Nanobody substitutions against chloramphenicol acetyltransferase

A loop tryptophan, set directly after a proline, is the landmark of this site on chloramphenicol acetyltransferase from Desulfovibrionaceae. The binder is a 112-residue nanobody. All structures and binding outcomes here are computed, not measured.

Target: MKTLDLHDWPRKSLYDYFRTLPSPHFSLTADVDVTALITKAKPRGIAPFSAVLYAVMRAANRIPEFRQRLDGPDVVEFDTVHPAPTVPIDGDRFAFCYFDYADRWPDFDHACARAIETGKQQTELKDDAAHRLDLVFTTCLPWLHFTSMHHPVQGPDDSFPRVAWGKFTEQNGRWTMPVNLQVHHALADGLHAGRFYQYMQETLDGFE

Starting nanobody: EVQLVESGGGLVQAGGSLRLSCVASGITLDDGDMAWYRQPPGNERDWVATIWYDLKIYADSVKGRFTVSRDNAKNTLYLQMNSLEPEDTATYYCWDNDYRIWGQGTLVTVSS

Backbone model:
Amino acid sequence: MKTLDLHDWPRKSLYDYFRTLPSPHFSLTADVDVTALITKAKPRGIAPFSAVLYAVMRAANRIPEFRQRLDGPDVVEFDTVHPAPTVPIDGDRFAFCYFDYADRWPDFDHACARAIETGKQQTELKDDAAHRLDLVFTTCLPWLHFTSMHHPVQGPDDSFPRVAWGKFTEQNGRWTMPVNLQVHHALADGLHAGRFYQYMQETLDGFE
Amino acid sequence: EVQLVESGGGLVQAGGSLRLSCVASGITLDDGDMAWYRQPPGNERDWVATIWYDLKIYADSVKGRFTVSRDNAKNTLYLQMNSLEPEDTATYYCWDNDYRIWGQGTLVTVSS
């Protein structure tokens, strides 16, 4: 983790502007192609949840702006950011689930499966990650091919990237899912969001 | 104790149908990531079908003939197998990917 020197930071004027806004977040939703995942991963037994989460987290870790966080008056940048998905538990509730990012797919898949197993055994909602800044929060809405969404945030200084993905749908042999990305505009722009979708697609196509 | 127990296997003539069941105990299946696998005699274990929420995906060799489903009230995963072929002969296993556990398997034999 390093603290950025804001004095000579090229984004300083944009940063100052967006820090004055009460709702400085922007949210994008676009379809992502999962045809390779569905048609090539099926014989190999690759779990859809783990594969999509891996694509999200690999993309987020390749984008320095998605590893940056507001920390009071400072901007810090982490070397690695880690997944914090929610998982469903009994009673139409969910549990927080987080684990360390691993760059190699087999290691990521293993860690993800263990975290899901542990998270599903929880009997109540716990917020064990309340003090961490190095997380990316994710949500899966597997029953809905949504066209738009907006994530709740804790306030204008909440700088966590948030990602959601939805239902896989097929048309003419092509599978897609909606992916929503919400980020703090003081730290990131549409260019960084475009890179996120590009990098996700590269990883998902790599399951061929 | 967490267990998955398959049943419904047996001997069937080609063109026939069987329904396999996998009953879970010690865990709740709900919308979790569940799958069916099969191991033909003398071969590796092959993926057959996956269910996750309402997503259902199938191996090409069974698509259109097999249907995966679950009944959350009975904590049971099903595999409906229609138009069975001798190549479908295998021990069928249920797999819970969230808990990383296997059932003990149920043998299906399809005779010509």

Numbering runs sequentially along each chain, not by an antibody scheme. The landmark is target W143, which with P142 meets Y53 of the binder's CDR2. CDR3 lies along the target helix spanning D109 to K120. Each trial alters the baseline, the best design so far.

Trial 1. G32L+W52A+L55D+Y99Q is predicted to make a much looser binder than the starting design. In CDR2, W52 rests against target P48, F49, C140 and P142, and L55 against target F168 and W175. Binder Y99 meets target E117 and K120, the latter also grazed by binder G32. The variant cannot be placed reliably, plausibly because it strips away two hydrophobic contacts at once.

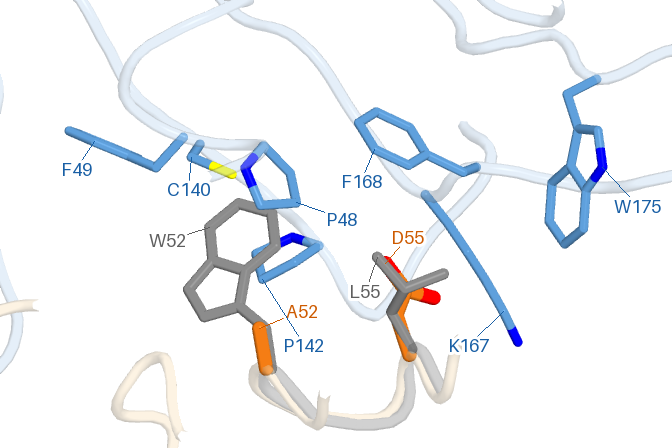
W52A+L55D laid onto the earlier pose near target F49, P142, F168 and W175, with old side chains gray, new ones orange and target residues blue. Each close-up shows one of several predicted models, with close polar atoms joined by dashes; the text counts only contacts that most of the models share.

Trial 2. With D54G+L55Y+I57L, modelled binding suffers badly. Glycine removes the CDR2 carboxylate that pairs with target K167, tyrosine adds bulk beside target F168 and W175, and leucine reshapes the side chain facing target I38 and K42. No dependable pose emerges, so the lost salt bridge is only one suspect.

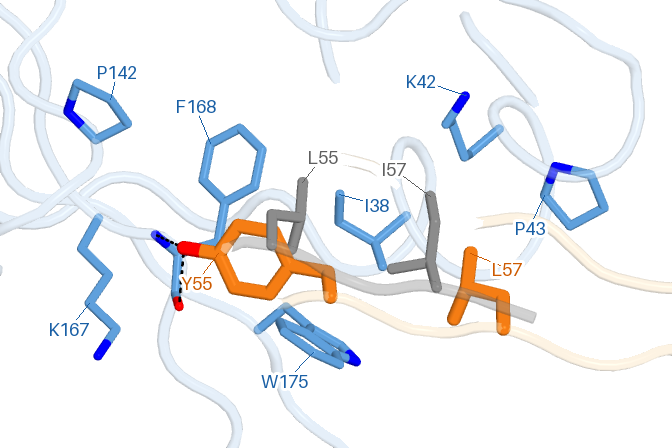
L55Y+I57L beside target I38, K42, F168 and W175.

Trial 3. The W52V+Y53F variant shows sharply reduced predicted binding, and its position on the target is uncertain. Phenylalanine keeps the ring that lies on target P142 and W143, whereas valine can hardly span the surface that binder W52 covers. I suspect the missing indole more than the missing hydroxyl.

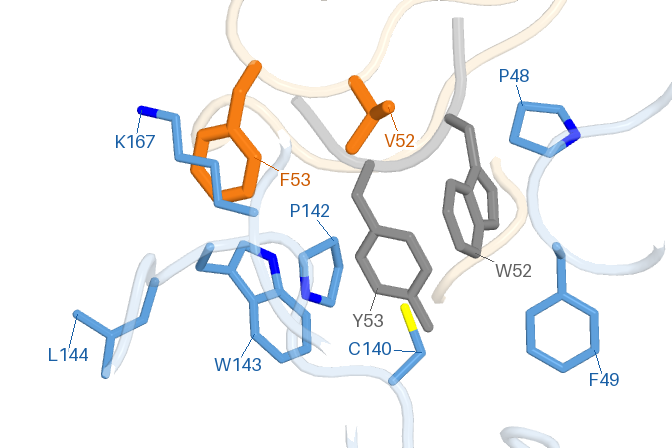
W52V+Y53F near target P48, F49, C140, P142 and W143.

Trial 4. In the L55S+N97Y variant, computed recognition of the target is far better, and it becomes the baseline. In CDR3, N97 only brushes target A47; tyrosine lies across target K42, G45, I46 and A47 and hydrogen-bonds to the K42 backbone. Serine gives up the leucine's packing on target F168 and W175. The nanobody shifts: framework Y37 gains hydrogen bonds to the backbone of target K42 and P43, while binder W52 leaves target P48, F49 and C140. The new tyrosine looks like the main gain, though the smaller serine may permit the shift.

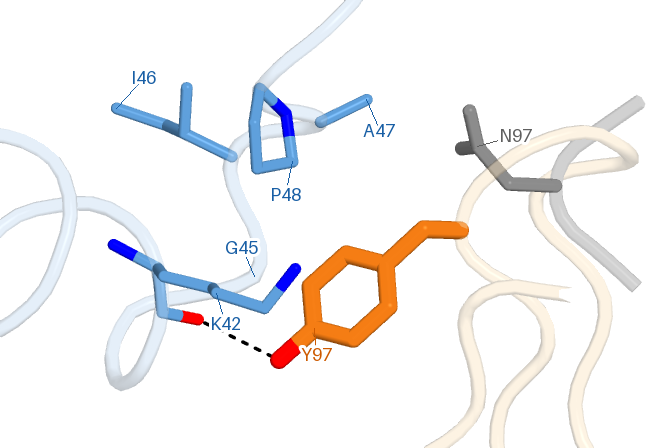
N97Y with target K42, G45, I46 and A47.

Trial 5. Given D33G+T50Y+W52D, the variant is expected to fall far short of the baseline. All three original residues now touch target K42: D33 of CDR1 through a salt bridge, T50 and W52 of CDR2 through packing. The indole also reaches target F168 and W175. There is no trustworthy pose, but removing a charge partner and a large ring while crowding the lysine could explain the loss.

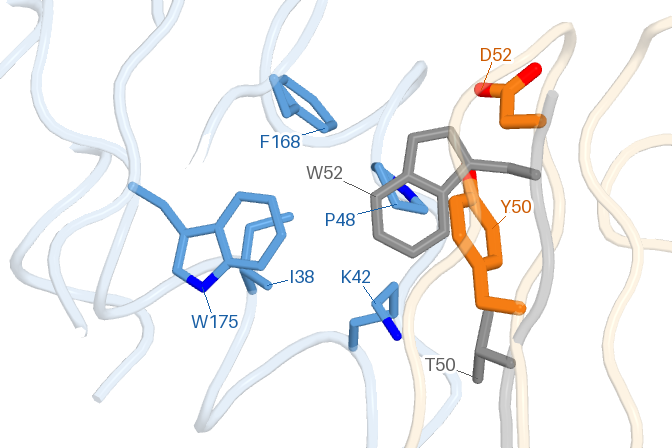
W52D+T50Y near target K42, F168 and W175.

Trial 6. S55T+I57L+Y97F+R100K is predicted to loosen binding greatly. Binder T55 gains contact with target W175, L57 adds target I38, and K100 preserves the salt bridge to target D109. Binder F97 keeps the tyrosine's packing but cannot hydrogen-bond to the target K42 backbone, and framework Y37 loses its bond there too. Extra packing apparently does not repay those two bonds.

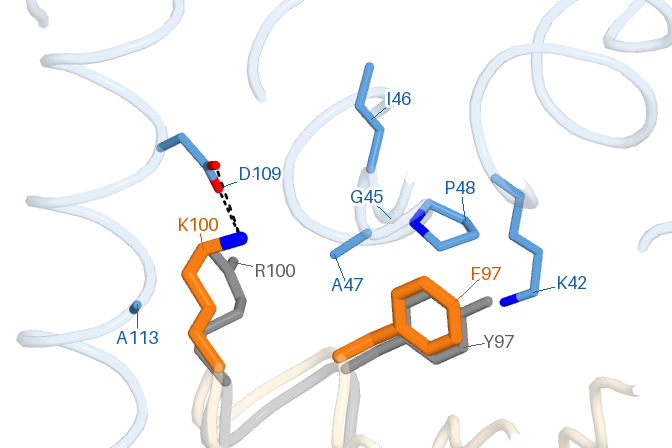
Y97F+R100K with target K42, A47, D109 and A113.

Trial 7. With Y97F+Y99W, modelled binding suffers heavily. Binder W99 only skims target E117 and K120, much as the tyrosine skims K120. Binder F97 again retains the ring contacts, and again both hydrogen bonds to the target K42 backbone disappear. The repetition points to the hydroxyl of binder Y97, although neither trial removes it alone.

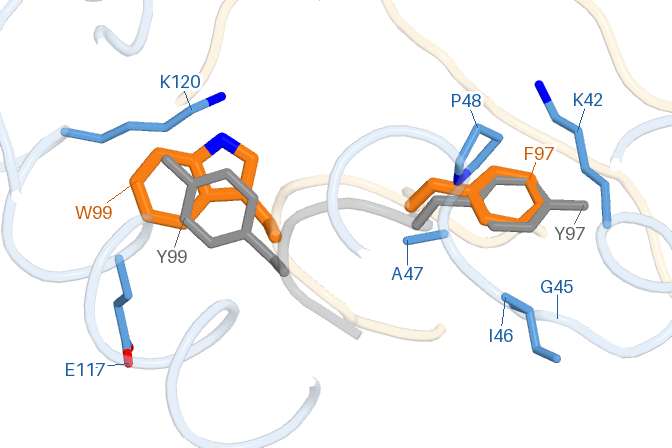
Y97F+Y99W with target K42, A47, E117 and K120.

Trial 8. The S55N+Y97F+D98Y+R100K variant shows much weaker predicted binding. Binder N55 stays peripheral, Y98 trades a salt bridge with target K120 for contact with I116, and binder K100 holds target D109 but loses A113. The pose moves, binder F97 leaves target K42, and framework Y37 loses its hold on target K42 and P43. That backbone attachment again seems the likeliest trouble.

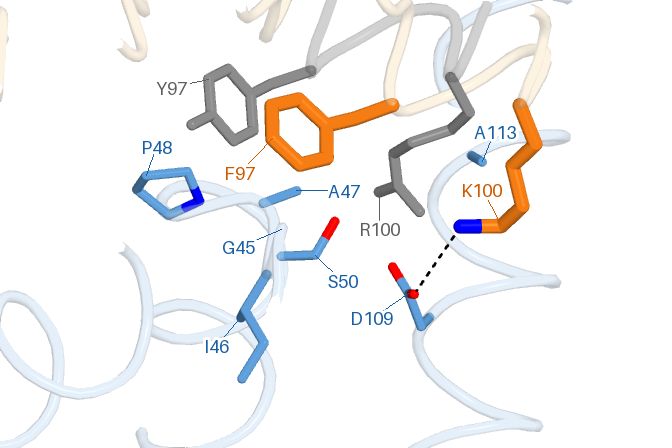
Y97F+R100K near target G45, I46, A47 and D109.

Trial 9. In the T28A+T50S+Y53F+I57L variant, computed recognition is better, and all four substitutions carry forward. Position 28 in CDR1 makes no lasting contact either way. Binder F53 still meets target P142 and W143, and L57 still meets target W175. Binder S50 eases off target K42, while W52 moves from target K42 and W175 onto C140 and P142. Reseating the indole may help, but the contacts single out no substitution.

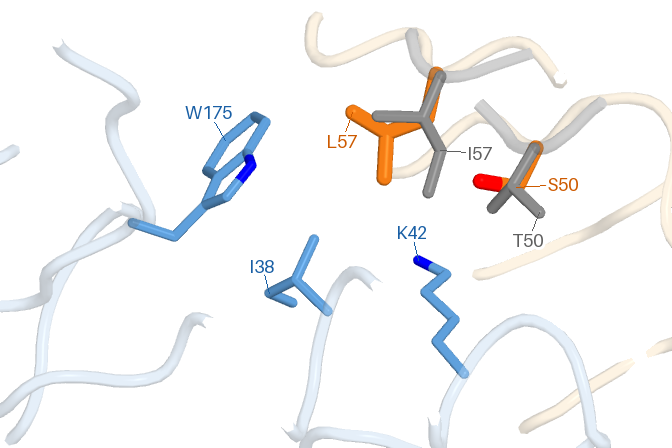
I57L+T50S beside target I38, K42 and W175.

Trial 10. Given D33N+S50R+D54Y+Y97E, binding is expected to fall well below the baseline. The binder loses the acids that pair with target K42 and K167, puts a positive arginine beside K42, and exchanges its own Y97 ring for a carboxylate. The complex is too uncertain to read, and any of these could be costly.

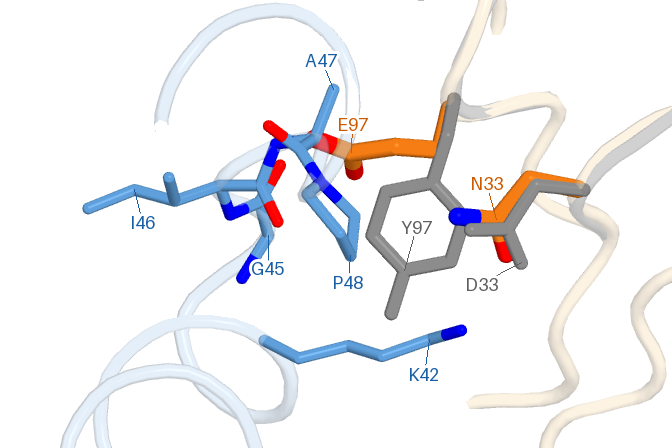
Y97E+D33N laid onto the earlier pose near target K42, G45, I46 and A47.

Trial 11. D54N+S55P+L57W+R100I is predicted to make a far looser binder, with no settled pose. Asparagine and isoleucine cannot sustain the salt bridges to target K167 and D109. Proline constrains the CDR2 backbone, and tryptophan may be too large against target W175. The lost charge pairs are a reasonable explanation, though inseparable from the changes in shape.

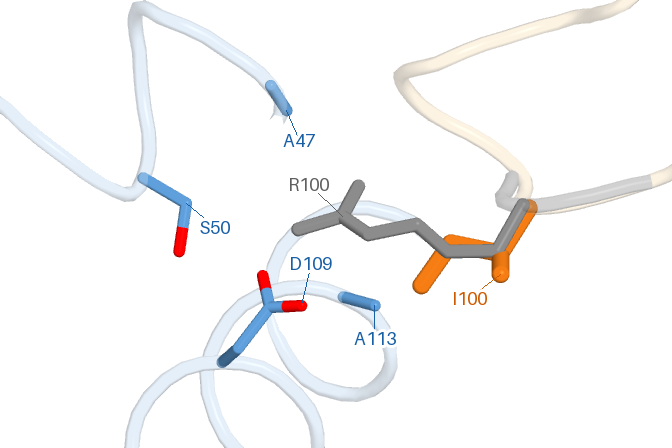
R100I laid onto the earlier pose near target D109 and A113.

Trial 12. With F53Y+L57I+D98T, modelled binding improves, giving a new baseline. The two CDR2 reversions keep their partners, target P142 and W143 for the ring and W175 for the aliphatic chain. In CDR3, threonine replaces the salt bridge to target K120 with packing, and binder S50 gains a hydrogen bond to target K42. That salt bridge thus appears dispensable, perhaps because threonine fits against the lysine's hydrocarbon stem.

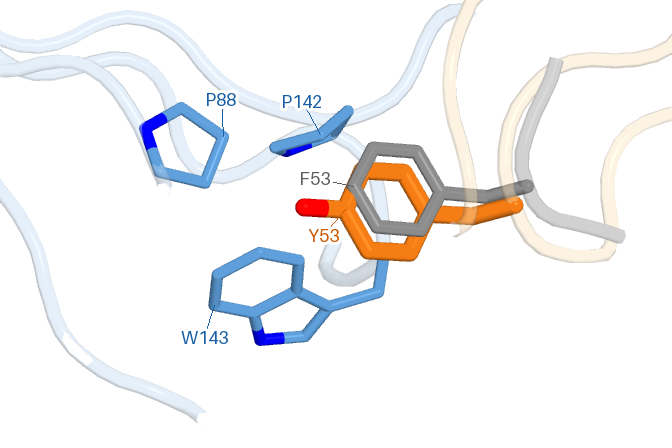
F53Y with target P88, P142 and W143.

Trial 13. The D33E+Y99F variant shows greatly reduced predicted binding and cannot be positioned with confidence. Both substitutions look mild. Glutamate keeps the charge facing target K42 but adds a methylene, and phenylalanine removes a hydroxyl from the ring against target E117. The K42 salt bridge may need aspartate's shorter reach, though I cannot exclude the hydroxyl.

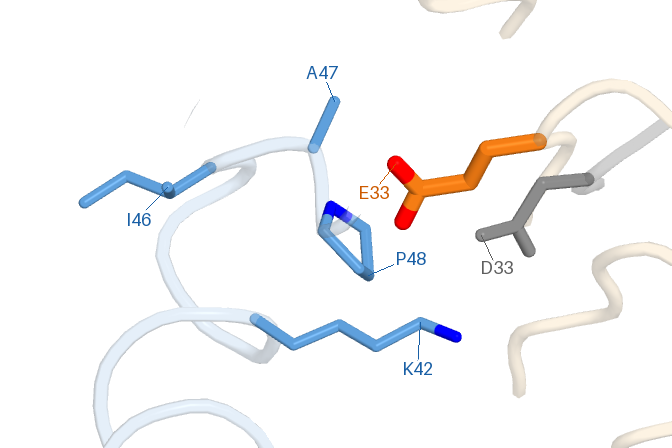
D33E beside target K42, I46, A47 and P48.

Trial 14. In the S55F+Y97D variant, computed recognition is far poorer. Binder F55 makes only glancing contact with target F168. Binder D97 scarcely reaches target G45 and A47 and loses the bond to K42, while framework Y37 lets go of target K42 and P43. New contacts from binder D30 to target K120 and binder W52 to target P48 apparently cannot compensate.

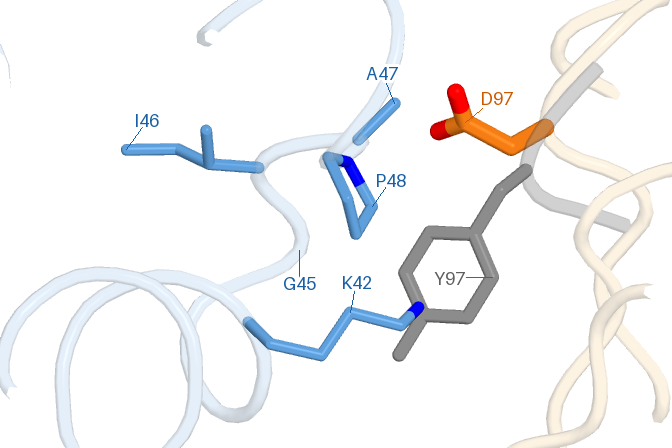
Y97D with target K42, G45, I46 and A47.

Trial 15. Given S50D+R100D, the variant is expected to trail the baseline by a wide margin. Aspartate replaces the serine that hydrogen-bonds to target K42, and a second acid replaces the arginine paired with target D109. Repulsion from D109 is the natural inference, but there is no credible pose to confirm it.

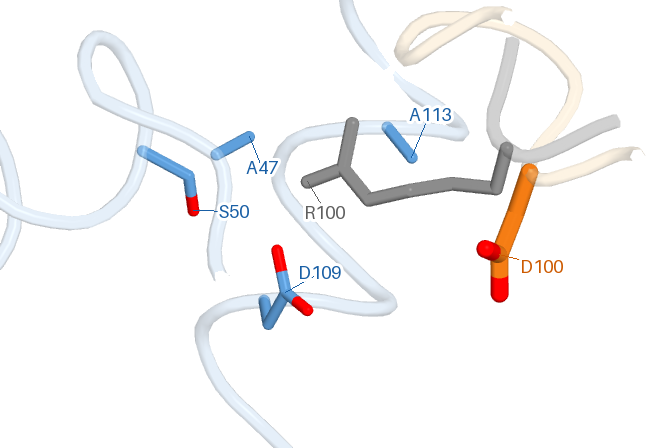
R100D near target D109 and A113.

The best design overall comes from trial 12. It carries T28A+T50S+L55S+N97Y+D98T, has a confidently modelled interface, and is predicted to bind far better than the start.

Final nanobody: EVQLVESGGGLVQAGGSLRLSCVASGIALDDGDMAWYRQPPGNERDWVASIWYDSKIYADSVKGRFTVSRDNAKNTLYLQMNSLEPEDTATYYCWDYTYRIWGQGTLVTVSS

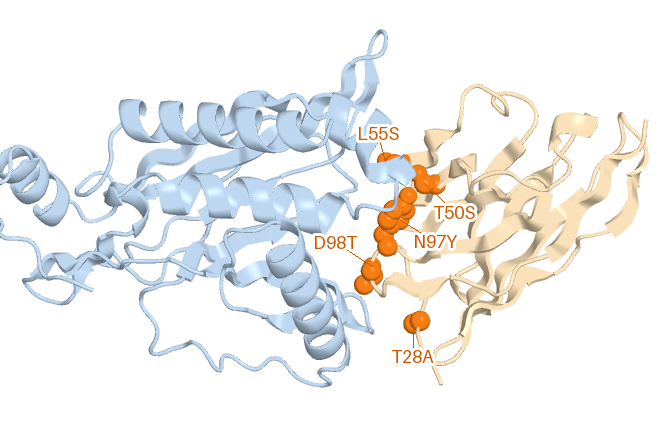
The final complex, with the target pale blue, the binder pale orange and side chains that differ from the start as orange spheres.

The predictions favor a binder that grips target K42 and the backbone following it. Binder position 97 wants tyrosine, whose ring covers target G45 to A47 and whose hydroxyl can bond to the backbone alongside framework Y37. Short polar residues, binder D33 and S50, suit the lysine's side chain. In CDR2, the favored arrangement is tryptophan at 52, an aromatic ring at 53 against target P142 and W143, a small residue at 55, and isoleucine or leucine at 57 against target W175. Binder D54 and R100 complement target K167 and D109, while threonine suffices at binder position 98.

Since every trial combines substitutions, these preferences remain inferences. On that footing, the predictions argue against removing the ring or hydroxyl of binder Y97, shrinking binder W52, crowding target K42, or giving up the charges at binder positions 33, 54 and 100.